Shaping a nanobody against an archaeal DUF3227 protein

The target is a DUF3227 domain-containing protein from a Nitrososphaeria archaeon, and the sequence used here may be just one domain of it. The binding site is a mostly helical surface that mixes hydrophobic side chains with polar groups.

Target: MIGEVPPRDYVERLLRQWLLKLLGNTGLVALEYQLRKVLGKSPYQVFYENPNDLYNAFRTIFGEGAEALLRVLFSTMIREGAIDAPSPDEILVLMRRNDEDARKALLKMLRPSWV

Starting nanobody: QVQLQESGGGLVAAGGSLRLSCAASGNTSGILITGWYRQAPGKERELVASIASDGIIAYADSVKGRFTISRDNAKNTVYLAMASLKPEDTAVYYCAAIVLEPAPYNPNEEEVNNYWGQGTQVTVSS

Predicted structure:
Amino acid sequence: MIGEVPPRDYVERLLRQWLLKLLGNTGLVALEYQLRKVLGKSPYQVFYENPNDLYNAFRTIFGEGAEALLRVLFSTMIREGAIDAPSPDEILVLMRRNDEDARKALLKMLRPSWV
Amino acid sequence: QVQLQESGGGLVAAGGSLRLSCAASGNTSGILITGWYRQAPGKERELVASIASDGIIAYADSVKGRFTISRDNAKNTVYLAMASLKPEDTAVYYCAAIVLEPAPYNPNEEEVNNYWGQGTQVTVSS
Repeated sequence: MIGEVPPRDYVERLLRQWLLKLLGNTGLVALEYQLRKVLGKSPYQVFYENPNDLYNAFRTIFGEGAEALLRVLFSTMIREGAIDAPSPDEILVLMRRNDEDARKALLKMLRPSWV
Repeated sequence: QVQLQESGGGLVAAGGSLRLSCAASGNTSGILITGWYRQAPGKERELVASIASDGIIAYADSVKGRFTISRDNAKNTVYLAMASLKPEDTAVYYCAAIVLEPAPYNPNEEEVNNYWGQGTQVTVSS
């Protein structure tokens, strides 16, 4: 897993798990409704397929608050060892890019709990 | 910190209308999503409608076309206009907000907190 793109199922469950920890159940339900309205499909599928599309959905829903929210999410994940990055800003740089190299680099930072 | 106060519940005949209000006070600039939730007796709490900070609105399928969520930023108030009410809409309705705000012991860091109102009863008679 280290240095490889994790399986889709793992990536999708990891994102949902950490959003759940951040927002609680009722907050996550509200975010999922908003994201599905903007994206037309599962936000977790979108994260795996194109993190930039998810980033843009957050921008659409939250405006200038989007990066602050994502920074809290990623800071929590770094602190708990779920993502291997020096800071949330390095993750956000990759999410702002719309290319396959950025997608792979971001997903390779994820640390599965069973590896 | 954010405080939420619901109002506007009551008893109404089927087919009638009500408007609920959720007034927010305190440090409201960090509100990301305000949502209306409801809980009928013996059922789990469910999302009814939500409005995000940039104005994107989403509805549960069961209320789409009948309920309208709106926001008055000058009053820090979110409304739920309920029309064509059915006995199945009978529930306690709760306002809740997801808020991004400075952490209490490290103000250079932010955290996400949930705030709830106390609920307001809506009863639709058949």

Nothing here is measured: all structures and binding outcomes are computed predictions. Residues are numbered sequentially along each chain, without an antibody numbering scheme. Every mutation is in the nanobody, and each variant is compared with the baseline, the best design so far.

Does S53→T with L100→E do anything to binding at all? Result: yes, it sharply weakens predicted binding. In the baseline, S53 in CDR2 hydrogen-bonds to the backbone of target F62, and L100 in CDR3 rests on target A68. The variant has no reliable pose. A charge beside a hydrophobic patch could be costly, as could threonine's extra methyl, but the two cannot be separated.

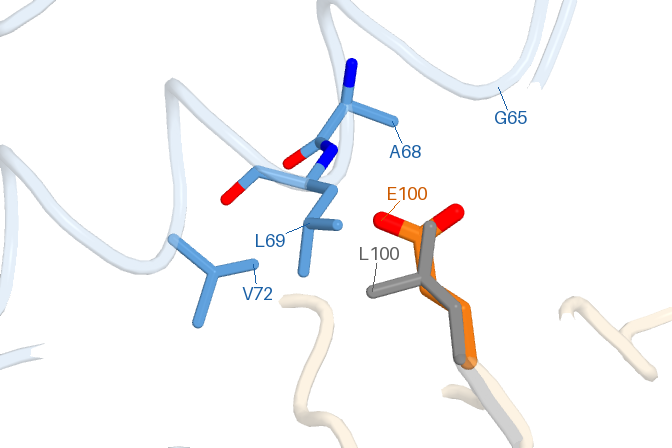
L100→E, overlaid on the earlier design's pose near target G65, A68, L69 and V72, with the old side chain gray, the new one orange and target residues blue. Dashes in these pictures mark polar contacts in a single prediction; the discussion ignores those that don't recur across predictions.

In which direction does I56→Y push binding? Result: strongly upward in the prediction. I56 in CDR2 lies against target Q34 and T60. Tyrosine keeps the hydrogen bond from its own backbone to Q34 and spreads across target K37, V38, T60 and I61, which may explain the gain. This variant becomes the baseline.

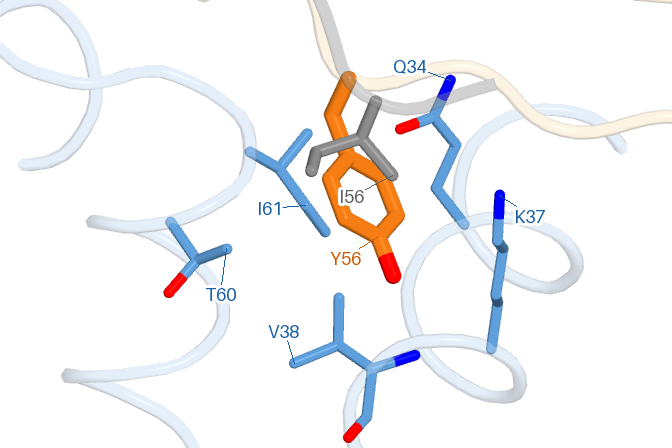
I56→Y with target Q34, K37, V38, T60 and I61.

Would the A58→V variant outcompete the baseline for the target? Result: no, it is predicted to lose by a wide margin. A58 in CDR2 sits against target Y33 and Q34, and valine also reaches target K37. Despite the added contact, the branched side chain may crowd this helix. Alanine stays.

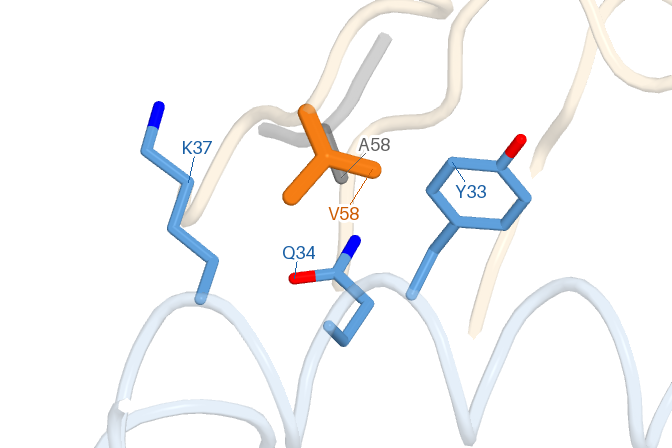
A58→V with target Y33, Q34 and K37.

What is the binding outcome of N114→Q? Result: severely impaired predicted binding. N114 in CDR3 hydrogen-bonds to the backbone of target L23, while the glutamine variant finds no convincing pose. One extra methylene may put the same amide out of position. Asparagine stays.

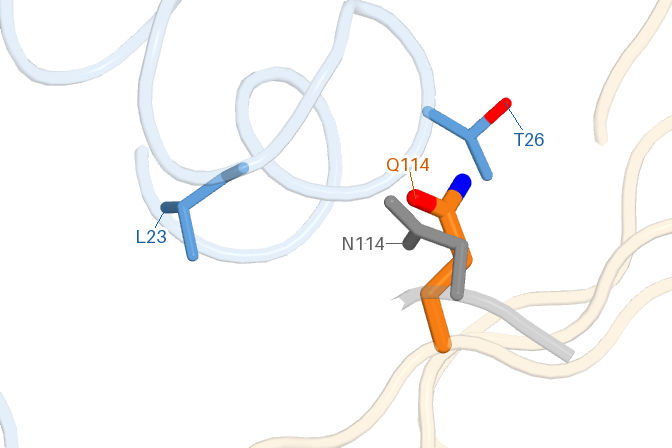
N114→Q with target L23 and T26.

Is the variant with D54→N and N114→H a stronger binder? Result: no, it is expected to bind about as well. In CDR2, N54 keeps aspartate's backbone-to-backbone bond with target I61 and its contact with F62 and G63, and adds a hydrogen bond to the backbone of target T60. H114 preserves the bond to target L23 and also leans on that residue. The extra contacts bring no net gain, and the baseline stands.

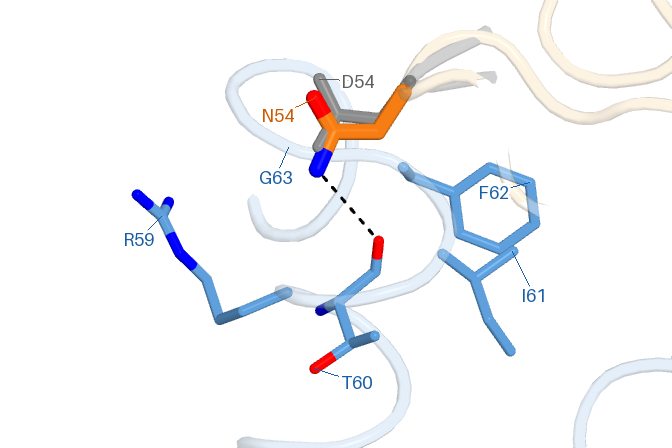
D54→N with target R59, T60, I61, F62 and G63.

Does Y56→I with A58→V do anything to binding? Result: yes, it greatly weakens it in the model. Y56 covers target K37, V38, T60 and I61, and A58 meets target Y33 and Q34, but the double mutant has no dependable pose. That fits the earlier variants, since it undoes a favorable change and repeats an unfavorable one. Neither mutation is kept.

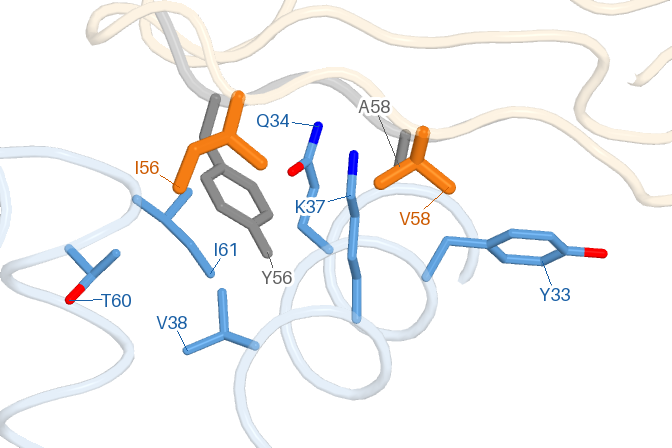
Y56→I and A58→V with target Y33, Q34, K37, V38, T60 and I61.

Which way do D54→K and L100→I push binding? Result: upward, by prediction. K54 retains the backbone bond with target I61 and now nestles against that residue as well as F62 and G63. I100 extends leucine's contact with target A68 to L69. Elsewhere, nanobody V112 picks up target V72 and Y56 loses target K37. Better hydrophobic contact may be responsible, though neither mutation can take the credit alone. Both enter the baseline.

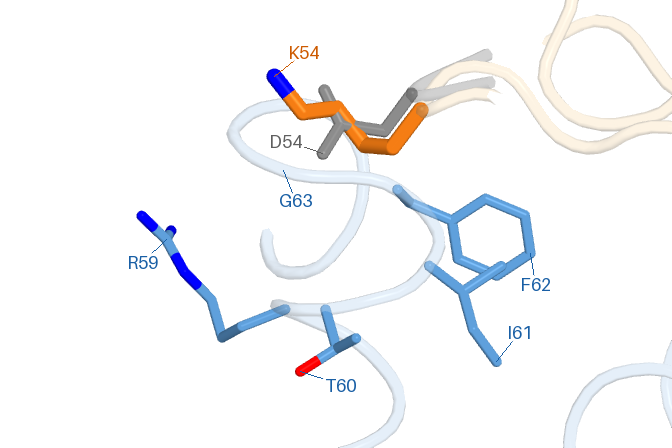
D54→K with target R59, T60, I61, F62 and G63.

Would the A58→K variant outcompete the baseline? Result: no, it is predicted to fall far behind. Lysine touches target Y33, just as alanine now does, and nanobody A52 and I98 gain contacts with target Q34 and L23, respectively. The contacts do not explain the loss, but with valine also faring badly, position 58 seems to favor a small side chain. Alanine stays.

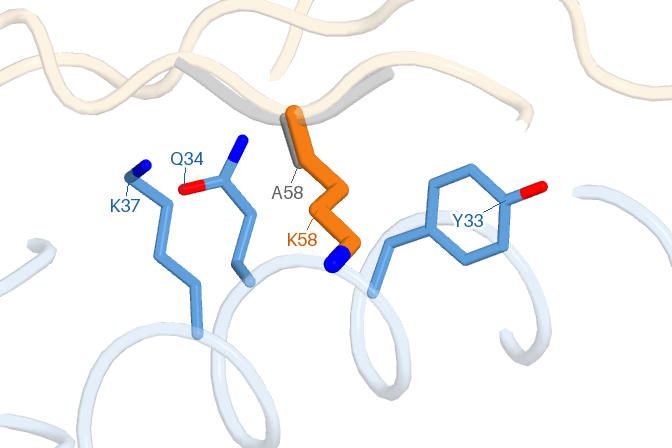
A58→K with target Y33, Q34 and K37.

What is the binding outcome of S50→R? Result: heavily impaired binding in the prediction. S50 in CDR2 hydrogen-bonds to target Q34, and with arginine the complex cannot be modelled with confidence. A long, charged side chain probably does not fit where serine makes this close approach. Serine stays.

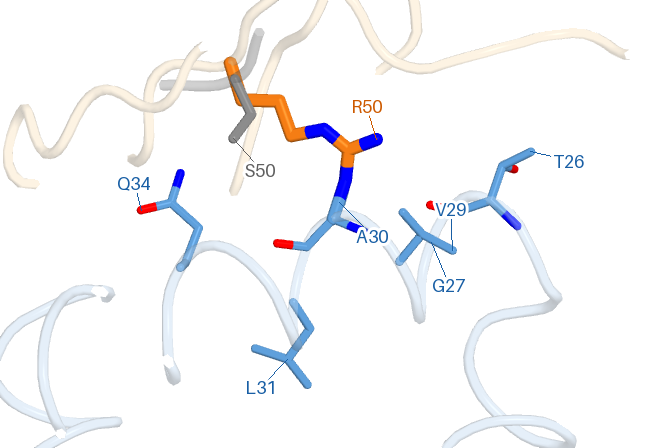
S50→R with target T26, G27, V29, A30, L31 and Q34.

Is the Y56→V variant a stronger binder? Result: yes, it is predicted to be stronger. In the current baseline, tyrosine's packing has shrunk to target T60. Valine keeps the backbone bond to target Q34 and tucks against Q34, T60 and I61. Tyrosine beats isoleucine in the earlier background, so size alone is no guide, and the best fit may depend on neighboring residues. V56 joins the baseline.

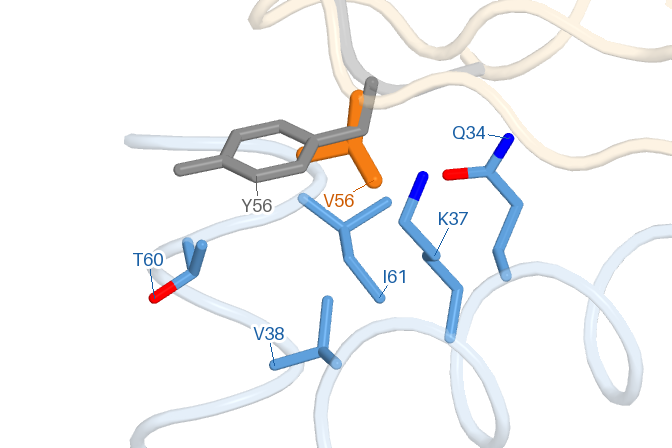
Y56→V with target Q34, K37, V38, T60 and I61.

Does E110→R do anything to binding at all? Result: not really, it is computed to be neutral. E110 in CDR3 only grazes target A68 and V72, and arginine just brushes V72. Nanobody S53 loses its bond to target F62 without an evident net cost. Position 110 is probably too peripheral for its charge to matter much, and the baseline is unchanged.

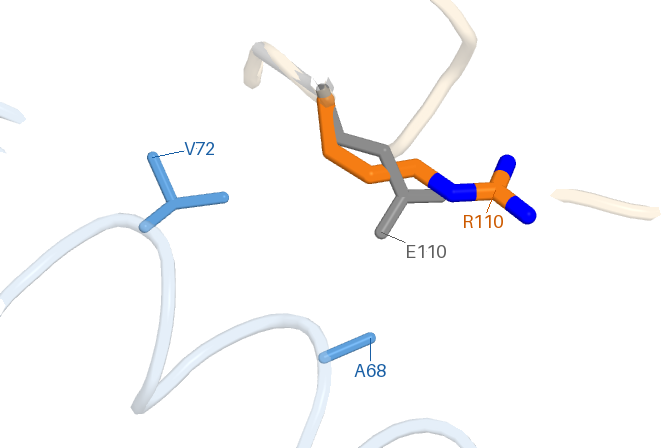
E110→R with target A68 and V72.

In which direction do S50→Q and I57→Y push binding? Result: steeply downward in the model. Q50 trades serine's bond to target Q34 for packing against target A30 and a bond to its backbone. In CDR2, Y57 keeps isoleucine's backbone bond to target K37. Meanwhile, framework Y37 loses its hydrogen bond to target T26, framework L47 leaves target V29, and nanobody V56 leaves target T60. A larger residue at 50 may shift the interface, consistent with the arginine result, but Y57 could contribute. Both are dropped.

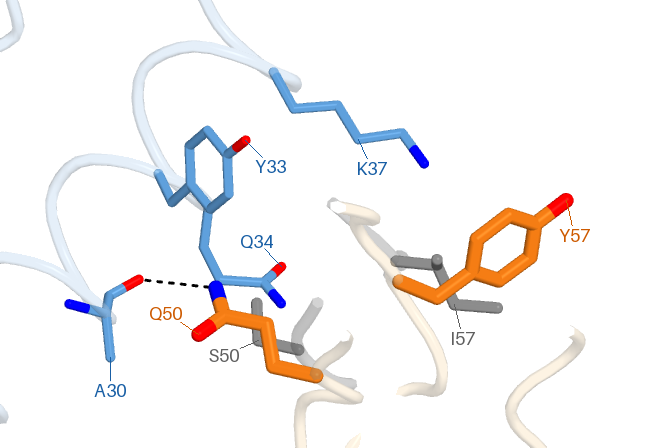
S50→Q and I57→Y with target A30, Y33, Q34 and K37.

Would the L32→P variant outcompete the baseline? Result: no, it is expected to lose badly. L32 in CDR1 bridges target F62 and L69, whereas proline reaches only F62. New contacts from nanobody K54 to target T60 and from I98 to target L23 do not compensate. Proline likely leaves this hydrophobic patch underfilled and may also distort the loop. Leucine stays.

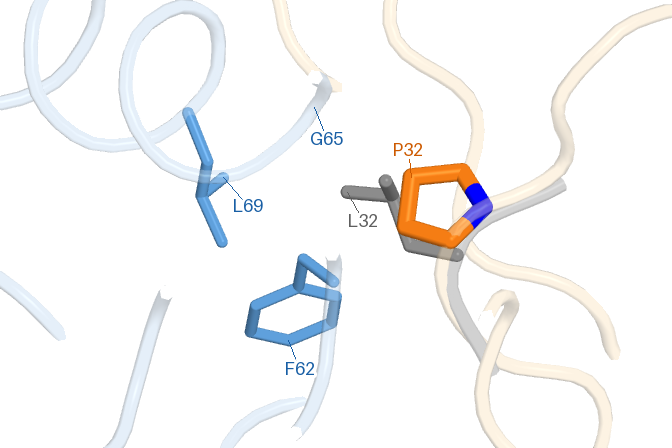
L32→P with target F62, G65 and L69.

What is the binding outcome of K54→R? Result: essentially unchanged predicted binding. Arginine keeps lysine's backbone bond with target I61 and its contact with I61, F62 and G63, and adds T60. That bond survives every substitution tried at 54, which may explain the position's tolerance. Lysine remains.

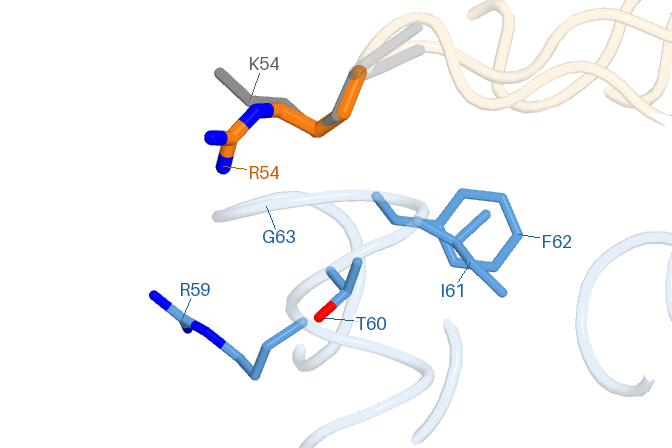
K54→R with target R59, T60, I61, F62 and G63.

Is the I57→T variant a stronger binder? Result: no, it is modelled to bind about as well. Both residues bond to target K37 through their own backbone, so the side chain may matter little in this swap. Nanobody V56 loses target T60 and I61 while K54 gains T60, with no clear net effect. Isoleucine remains.

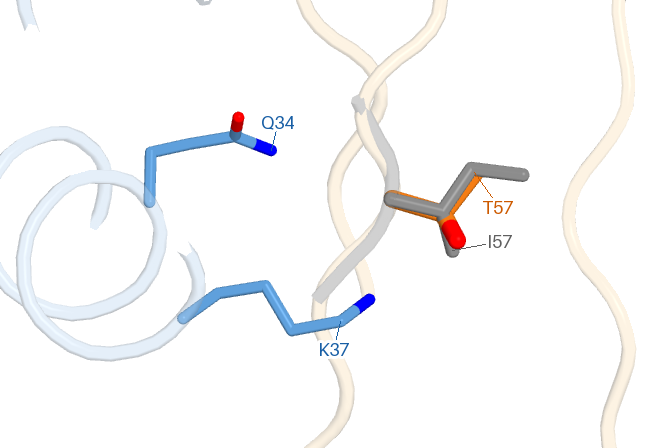
I57→T with target Q34 and K37.

Does S53→W with V112→M do anything to binding? Result: yes, it weakens predicted binding. Tryptophan gives up serine's bond to the backbone of target F62 and instead lies against F62 and G65. In CDR3, M112 adds target L69 to valine's contacts with L22 and V72, and nanobody K54 gains target T60. The lost bond or the added bulk could be responsible, and neither mutation is tested alone. The baseline holds.

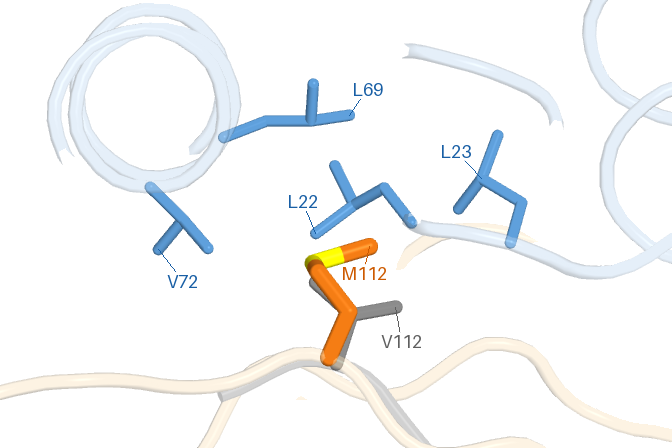
V112→M with target L22, L23, L69 and V72.

The best design overall carries D54→K, I56→V and L100→I. It is predicted to bind far better than the starting nanobody, with a confidently modelled interface.

Final nanobody: QVQLQESGGGLVAAGGSLRLSCAASGNTSGILITGWYRQAPGKERELVASIASKGVIAYADSVKGRFTISRDNAKNTVYLAMASLKPEDTAVYYCAAIVIEPAPYNPNEEEVNNYWGQGTQVTVSS

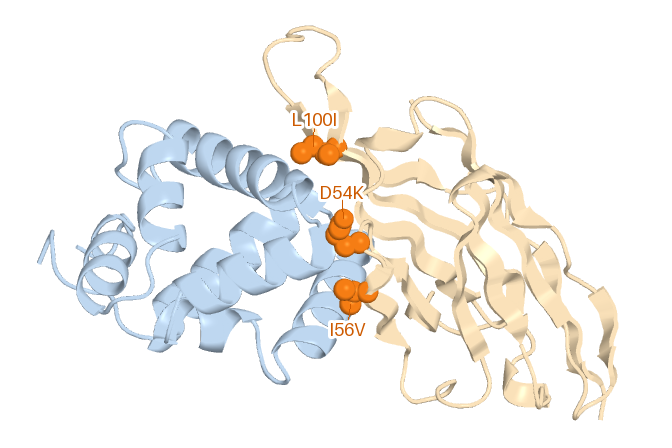
The final complex, with the target pale blue, the nanobody pale orange and side chains that differ from the start shown as orange spheres.

For this target, the predictions favor moderately sized hydrophobic side chains over its nonpolar surface. Nanobody L32 covers target F62 and L69, I33 meets A30 and F62, I100 meets A68 and V72, and V112 meets L22 and V72. Framework Y37, L47 and W116, never mutated here, rest on the target helix running from T26 to Y33.

In CDR2, they favor a small hydrogen-bonding serine at 50 facing target Q34, serine at 53 beside target F62, and alanine at 58 against target Y33. Valine suits 56 in the final context, fitting against target Q34, T60 and I61. Positions 54 and 57 bond through their backbones and allow some variety, as does the peripheral 110. Position 114 appears to need a well-placed hydrogen bond to the backbone of target L23, which asparagine and histidine both supply.

The predictions argue against larger residues at 50 and 58, proline at 32 and glutamine at 114. Glutamate at 100, threonine or tryptophan at 53 and methionine at 112 are suspect, though each is seen only in combination. Throughout, extra contacts alone are a poor guide to stronger predicted binding.